# Mutating a minibinder against a Xanthobacter DUF2442 protein

The surface this binder covers on its target, a DUF2442 domain-containing protein from Xanthobacter, spans an N-terminal helix, a loop bearing a proline and a phenylalanine, and neighbouring strands. It mixes exposed hydrophobic side chains with several acidic ones.

Target sequence: MDYEAAREQGEARLRGPRAESAFFDPACVRLVIRLTDGAVLELVPSDVQGLERATPAELAEIELEPFGLALHFPKLNADLYVPALAQGVFGSASWMADRARRRPPADL

Starting binder, 78 residues: SADEEFEKFIESAIYIIRRLERGDVSISSLEIKEGVLEFTQVKLEEIADDIDSERVENLRKLLERIKELIEERMREAQ

The two are predicted to dock like this:
Amino acid sequence: MDYEAAREQGEARLRGPRAESAFFDPACVRLVIRLTDGAVLELVPSDVQGLERATPAELAEIELEPFGLALHFPKLNADLYVPALAQGVFGSASWMADRARRRPPADL
Amino acid sequence: SADEEFEKFIESAIYIIRRLERGDVSISSLEIKEGVLEFTQVKLEEIADDIDSERVENLRKLLERIKELIEERMREAQ
């Protein structure tokens, strides 16, 4: 029986801030996410797993899921987990490692 | 309030079921939906005593349906 482990896992997944709103700014080529704690994430789509080849039209439609835990892009059939984005996690560990190898040096 | 929180759980469950039934959820998105399912189960137990027991049972059935759909989609992916 691991109810308490499942409870702790669920609580840990909710410790970060959640999305209050989100939109894509085609002029800046930025996904802009306002978080419940007042912070704003500005993400380059090519830096995010699932969005790396997306067109502006595909990024323009965003559904904010209940609780603000995820964003859904219906034209891409892609989901992003917002607490992970707030922690700088933009894909699986292997995807992030591959991105770091090919990323220009001028980035964080 | 507990009633407002409960209605958001129903809304989330129905949304997730619809996404899964269309078959338009990737493997990484299934992991996200598992996280939302776990969150909802934990939060439901925190408020269940404040909600009508028939309504709580209906939500539990929706959550079980989500679990079944996730398992089905994972088998289809491999």
């Amino acid at each position: 029986m691991d109810y308490e482990a499942a409870r702790e896992q669920g609580e840990a997944r909710l410790r970060g801030p959640r999305a209050e709103s989100a939109f894509f700014d085609p002029a800046c080529v930025r996904l802009v996410i306002r978080l419940t704690d007042g912070a704003v994430l500005e993400l380059v789509p090519s830096d995010v797993q699932g969005l790396e080849r997306a067109t502006p039209a595909e990024l323009a439609e965003i559904e904010l899921e209940p609780f603000g835990l995820a964003l859904h892009f219906p034209k891409l059939n892609a989901d992003l987990y917002v607490p992970a984005l707030a922690q700088g996690v933009f894909g699986s560990a292997s995807w992030m490692a591959d991105r770091a190898r090919r990323r220009p040096p001028a980035d964080l | 309030s507990a009633d407002e929180e409960f209605e958001k759980f129903i809304e989330s469950a129905i949304y997730i079921i619809r996404r899964l039934e269309r078959g338009d959820v990737s493997i990484s998105s299934l992991e996200i939906k598992e996280g939302v399912l776990e969150f909802t189960q934990v939060k439901l137990e925190e408020i269940a005593d404040d909600i009508d027991s028939e309504r709580v049972e209906n939500l539990r059935k929706l959550l079980e349906r989500i679990k079944e759909l996730i398992e089905e989609r994972m088998r289809e992916a491999q």

Every structure and binding change here is computed, and none is measured. Each candidate mutates the incumbent, the best binder so far, and is compared with it.

## I32Y and E46Y

Q: In which direction do I32Y and E46Y push binding?

A: Downward, by prediction. In the incumbent, I32 on the binder's second helix rests against target D79, L80 and Y81, while binder E46 lies near the like-charged target E11. The double mutant cannot be placed reliably, so its contacts are unknown and neither tyrosine can be singled out.

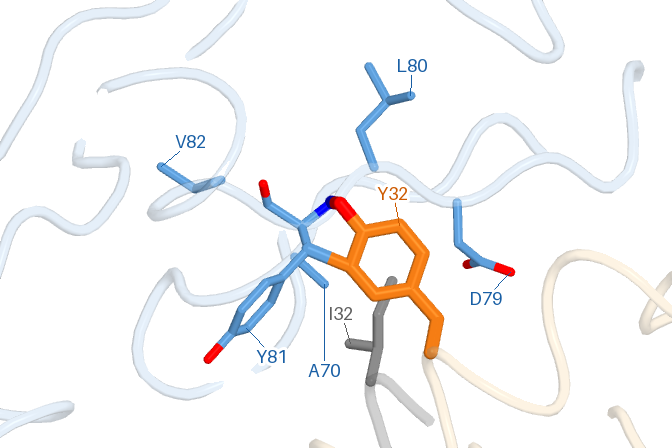
I32Y beside target D79, L80 and Y81, with the old side chain gray, the new one orange and target residues blue. Throughout, dashed lines are the polar contacts of just the one model drawn; the text follows the consensus of the predictions, so the two can differ.

## I32F

Q: What impact does I32F have on binding strength?

A: Predicted binding strength decreases. This candidate also lacks a dependable pose. A rigid aromatic ring may fit poorly where the compact isoleucine meets target D79, L80 and Y81.

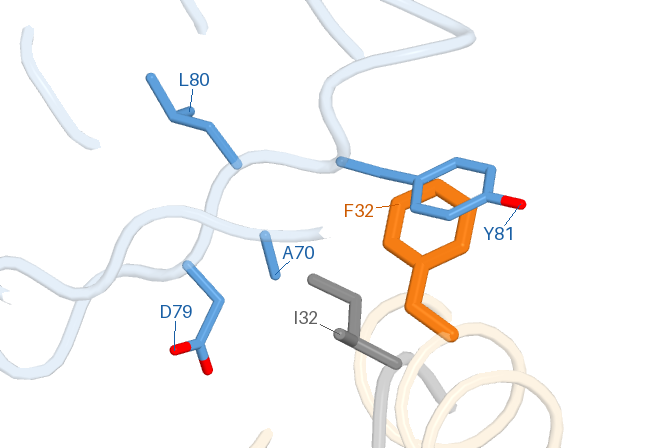
I32F with target A70, D79, L80 and Y81.

## V36S

Q: A basic question: what does V36S do to affinity?

A: It reduces predicted affinity. Binder V36, on the second helix, only grazes target L69, yet serine leaves the binding mode uncertain. Losing a small hydrophobic surface may matter, though so light a contact hardly explains the result.

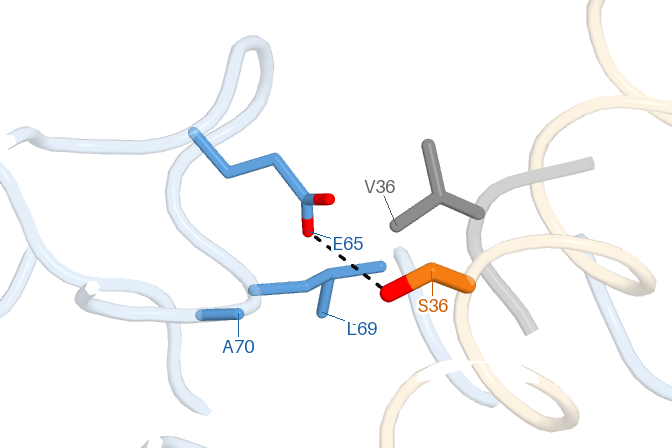
V36S near target E65, L69 and A70.

## R19F

Q: How does R19F change affinity?

A: It is predicted to lower it. R19, on the binder's first helix, forms salt bridges with target E65 and D79 and hydrogen-bonds to target H72 while lying against it. No trustworthy pose emerges with phenylalanine, which plausibly suffers from offering neither charge nor hydrogen bonds to this acidic patch.

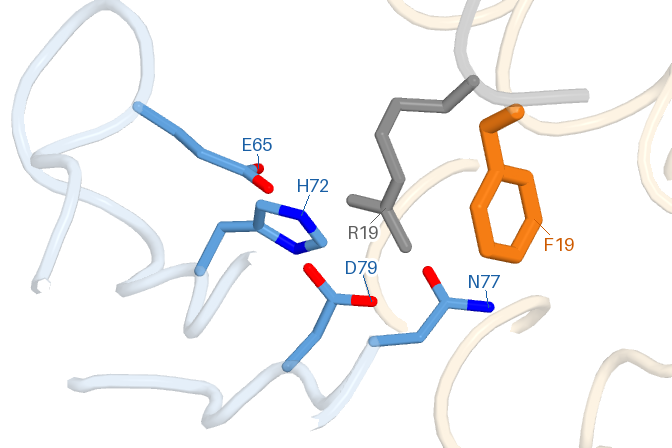
R19F among target E65, H72, N77 and D79.

## I32L

Q: Which way does I32L push binding?

A: Downward, in the model, and the pose is unresolved. Leucine matches isoleucine in size and hydrophobicity but branches farther from the backbone. Together with I32F, this suggests that the site at target D79, L80 and Y81 is sensitive to shape.

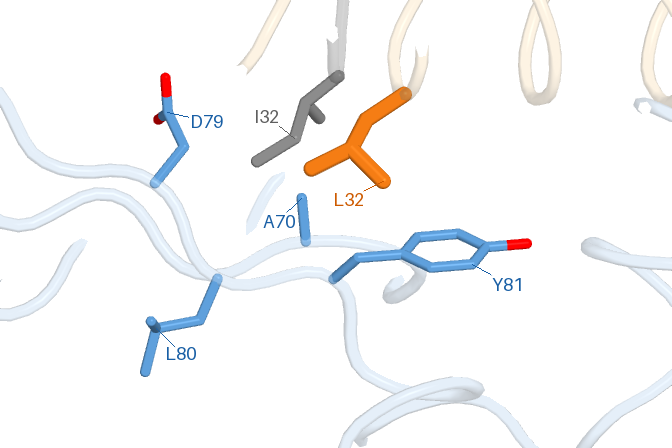
I32L against target D79, L80 and Y81.

## S28R

Q: What is the impact of S28R on binding strength?

A: Predicted binding strength increases greatly. Binder S28, early in the second helix, has no lasting target contact, whereas arginine reaches target Q49 and G91. Its length probably lets it engage loops that serine cannot.

The pose also shifts. Binder E5, S12 and Y15 gain contacts with target F67, E65 and P66, respectively, while binder K33 loses its salt bridge to target E65 and binder V42 leaves target R7. This candidate becomes the incumbent.

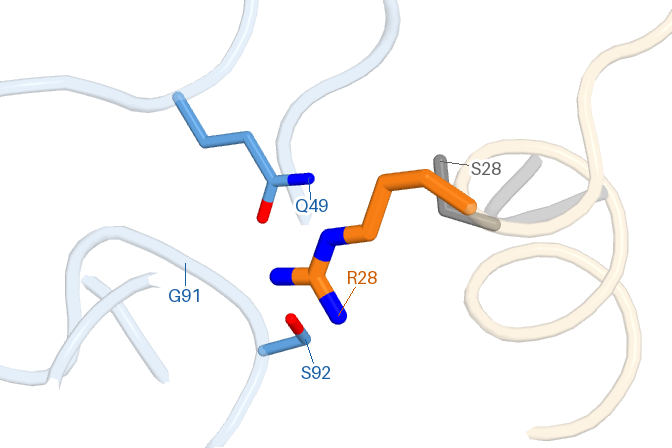
S28R with target Q49, G91 and S92.

## E31T and V42I

Q: What do E31T and V42I do to affinity?

A: They sharply reduce predicted affinity. On the binder's second helix, E31 brushes target S92, and threonine loses that touch. Binder V42 has no stable partner here, while isoleucine meets target E11. The pose moves, and binder E5, E11 and S12 lose contacts with the target's E65–F67 stretch, despite new polar contacts from binder Y15, R19 and R28. Either mutation could be responsible.

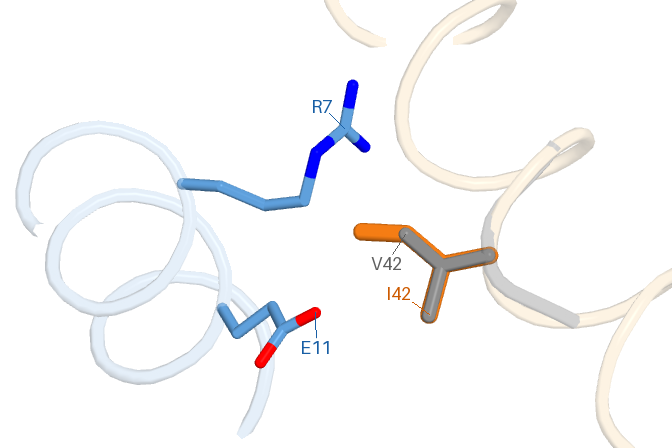
V42I near target R7 and E11, with the old binder laid onto the new pose.

## F9L

Q: How does F9L change affinity?

A: It is expected to raise it. Both side chains sit against target F67 from the binder's first helix, so this contact needs no aromatic partner. Binder K33 regains its salt bridge to target E65 and binder F39 reaches target R18, while binder E5 and S12 lose contacts. The smaller leucine may let the helices settle more comfortably. F9L is carried forward.

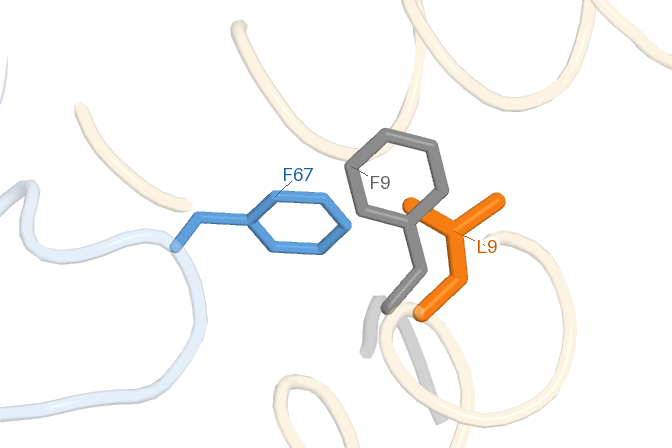
F9L next to target F67.

## T40V and V42A

Q: In which direction do T40V and V42A push binding?

A: Upward, by prediction. Binder position 40 makes no consistent target contact as threonine or valine. Binder V42 now touches target L14, and alanine touches both L14 and G10, perhaps because a small side chain lets the helices approach closely. Binder E38 and F39 also settle against target R13, and binder S12 against target F67, though binder Y15 leaves target P66. Both mutations are kept, and the credit cannot be divided.

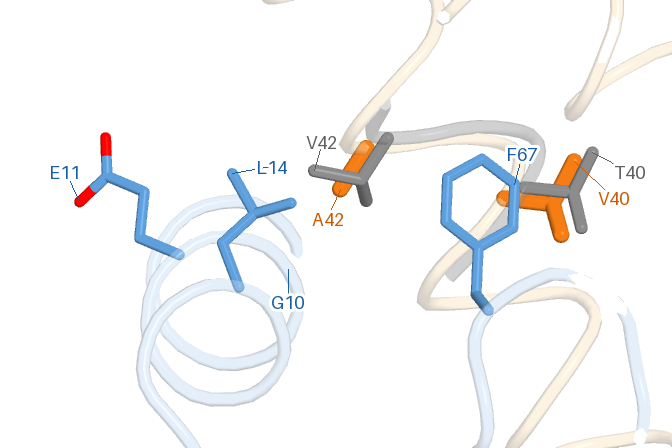
V42A and T40V with target G10, E11, L14 and F67.

## R19Y and K33W

Q: What impact do R19Y and K33W have on binding strength?

A: Predicted binding strength falls steeply. Tyrosine at binder position 19 still lies against target H72 but loses the hydrogen bond to it, and the salt bridge to target D79 becomes a hydrogen bond. Tryptophan at binder position 33 covers target E65, A70 and D79, giving up lysine's salt bridges to both acids. Covering carboxylates while removing their positive partners is a likely cost, consistent with R19F.

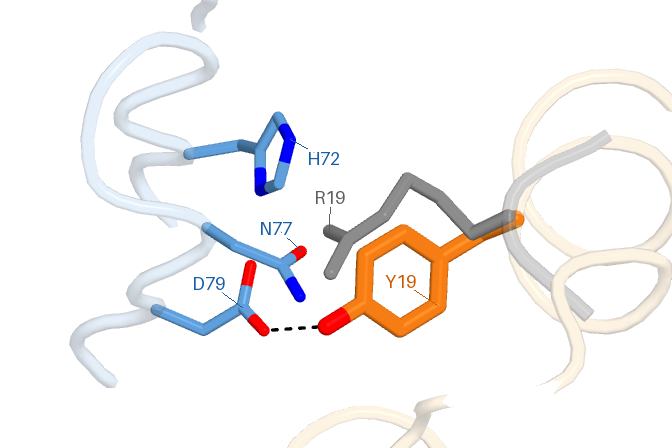
R19Y with target H72, N77 and D79.

## R28Y and I32R

Q: What do R28Y and I32R do to affinity?

A: They greatly reduce modelled affinity. Tyrosine at binder position 28 keeps arginine's contact with target G91 and adds S92. Arginine at binder position 32 retains target Y81 but loses D79 and L80. Hydrogen bonds from binder Y15, D24 and S29 to target E63, N77 and D79 also disappear. The result fits a preference for isoleucine at 32, although R28Y may contribute.

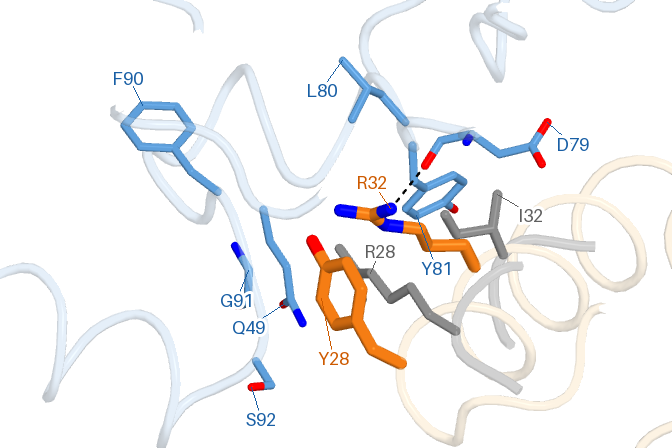
I32R and R28Y with target D79, L80, Y81, G91 and S92.

## K8Y and R22K

Q: How do K8Y and R22K change affinity?

A: They are predicted to lower it substantially. Both lie on the binder's first helix. K8 touches target F67 and hydrogen-bonds to the backbone of P66; tyrosine keeps the touch and moves the bond to F67's backbone. Binder R22 hydrogen-bonds to target H72 and N77, whereas lysine holds neither. Arginine's longer reach and broader hydrogen-bonding group may matter, but the mutations are not tested separately.

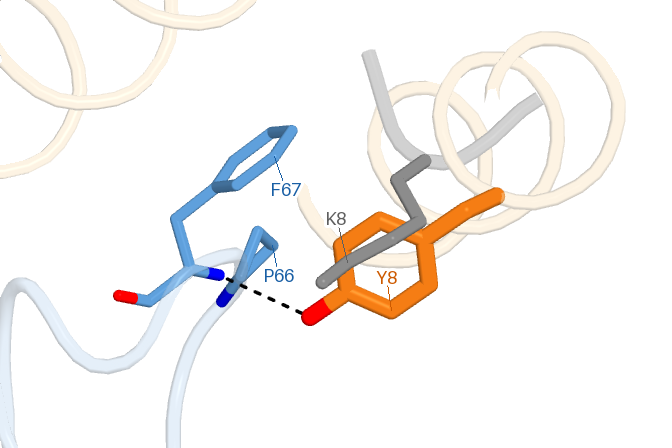
K8Y beside target P66 and F67.

## Q41I

Q: Which way does Q41I push binding?

A: Upward, in the model. Q41, on the binder's second helix, has no regular partner, while isoleucine nestles against target Y3 and R7. The tyrosine ring and arginine's aliphatic stem probably suit a hydrophobic neighbour. Binder E38 adds contacts with target A6 and Q9, and binder E45 hydrogen-bonds to target Y3. Q41I joins the incumbent.

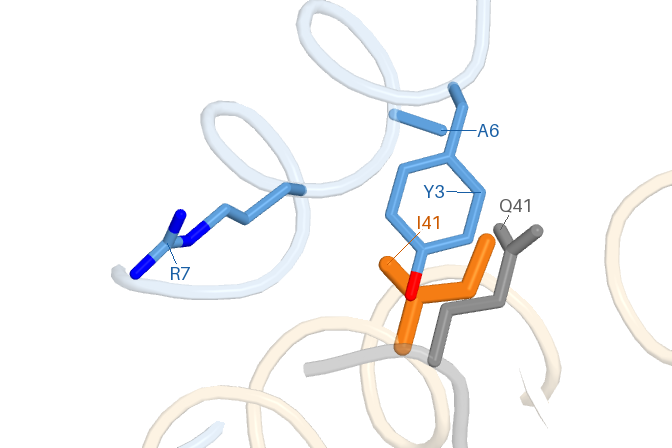
Q41I with target Y3, A6 and R7.

## E71D

Q: What is the impact of E71D on binding strength?

A: Predicted binding strength is essentially unaffected. E71, on the binder's third helix, hydrogen-bonds to the backbone of target M1, which the shorter aspartate only skims. This bond at the chain's tip seems to contribute little. The incumbent stays.

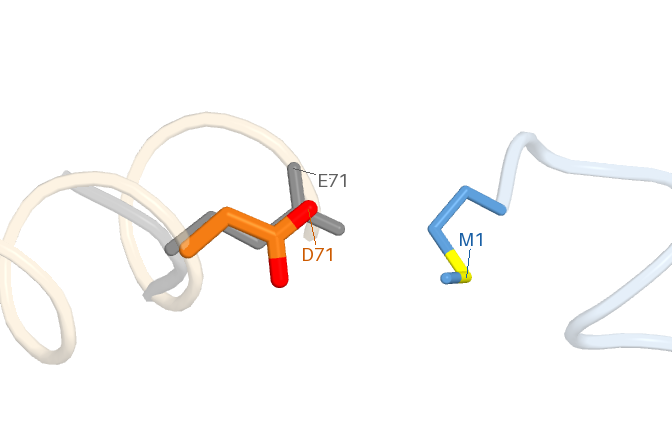
E71D near target M1.

## E38Q

Q: What does E38Q do to affinity?

A: It leaves computed affinity about the same. Like glutamate, glutamine at binder position 38 lies against target A6, Q9 and R13, but the salt bridge to R13 becomes a hydrogen bond. Binder K67 loses touch with target A6. Shape and hydrogen bonding appear to be enough at 38, and the mutation is not adopted.

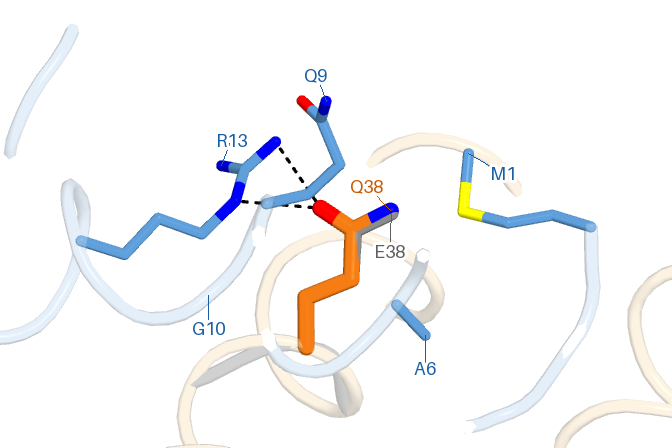
E38Q among target A6, Q9 and R13.

## D24T

Q: How does D24T change affinity?

A: Predicted affinity hardly moves. This binder loop residue hydrogen-bonds to target N77 through its backbone, which threonine does equally well, probably explaining the tolerance. Binder S12 and Y15 gain contacts as binder K33 loses its bridge to target E65. D24 is retained.

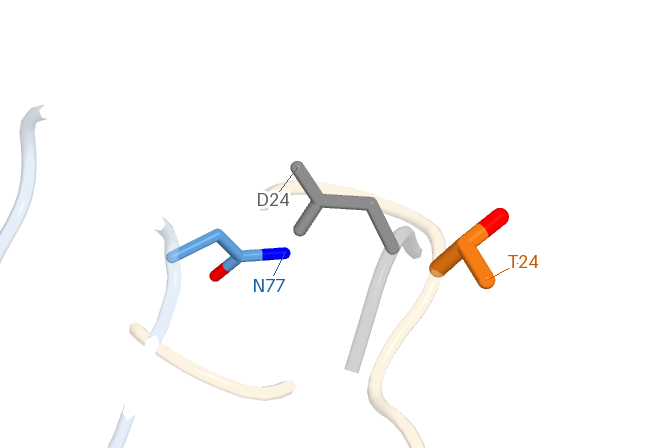
D24T next to target N77.

## E46R

Q: In which direction does E46R push binding?

A: Nowhere much, by prediction. Binder E46 just brushes target L14. Arginine lies against L14 and forms a salt bridge with target E11, but also approaches the positive target R15, and binder K8 loses its bond to target P66. The gains and costs may cancel, and the incumbent stands.

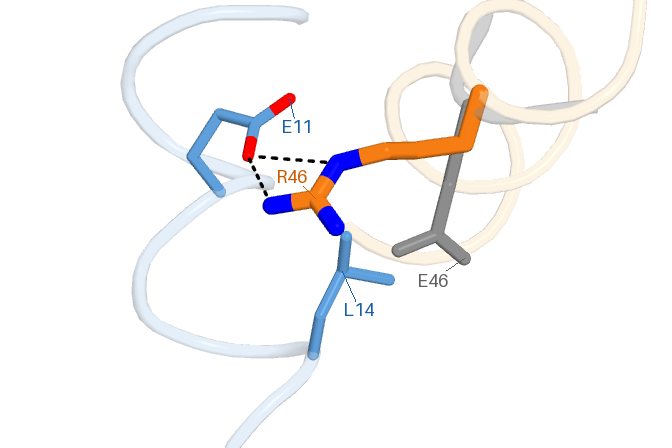
E46R with target E11 and L14.

## What this target wants from a binder

The best design carries F9L, S28R, T40V, Q41I and V42A. Its predicted binding is far stronger than the starting binder's, and its interface is modelled with confidence.

Final binder: SADEEFEKLIESAIYIIRRLERGDVSIRSLEIKEGVLEFVIAKLEEIADDIDSERVENLRKLLERIKELIEERMREAQ

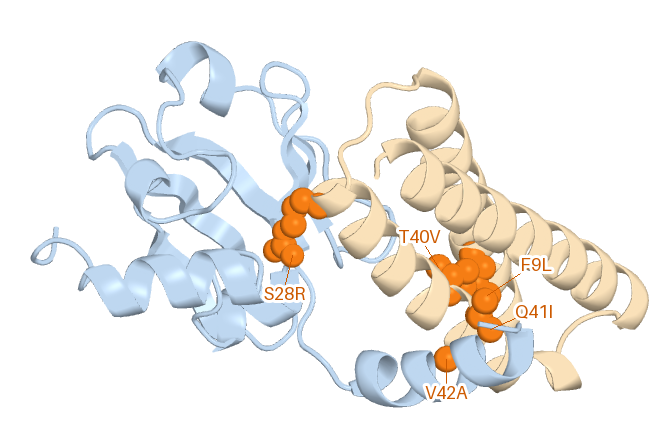
The final complex, with the target pale blue, the binder pale orange and side chains that differ from the start as orange spheres.

At the target's acidic patch, E65 and D79, the predictions favor positive partners, binder R19 and K33, with binder Y15 and R22 hydrogen-bonding to target E63 and H72. They favor isoleucine at binder 32 against target D79, L80 and Y81, valine over serine at 36, and arginine at 28 to reach target G91.

Target F67 is met by binder L9, preferred over phenylalanine, and by binder F39, which is never varied. Along the target's helix, the predictions favor hydrophobic I41 on the binder against target Y3 and R7. A small residue at binder 42 also looks suitable, though alanine is only tested alongside T40V.

The changes to avoid are aromatics in place of the binder's positive residues at the acidic patch, and replacements for I32, even leucine. Binder positions 24, 38, 46 and 71 tolerate the substitutions tried, with no clear predicted gain.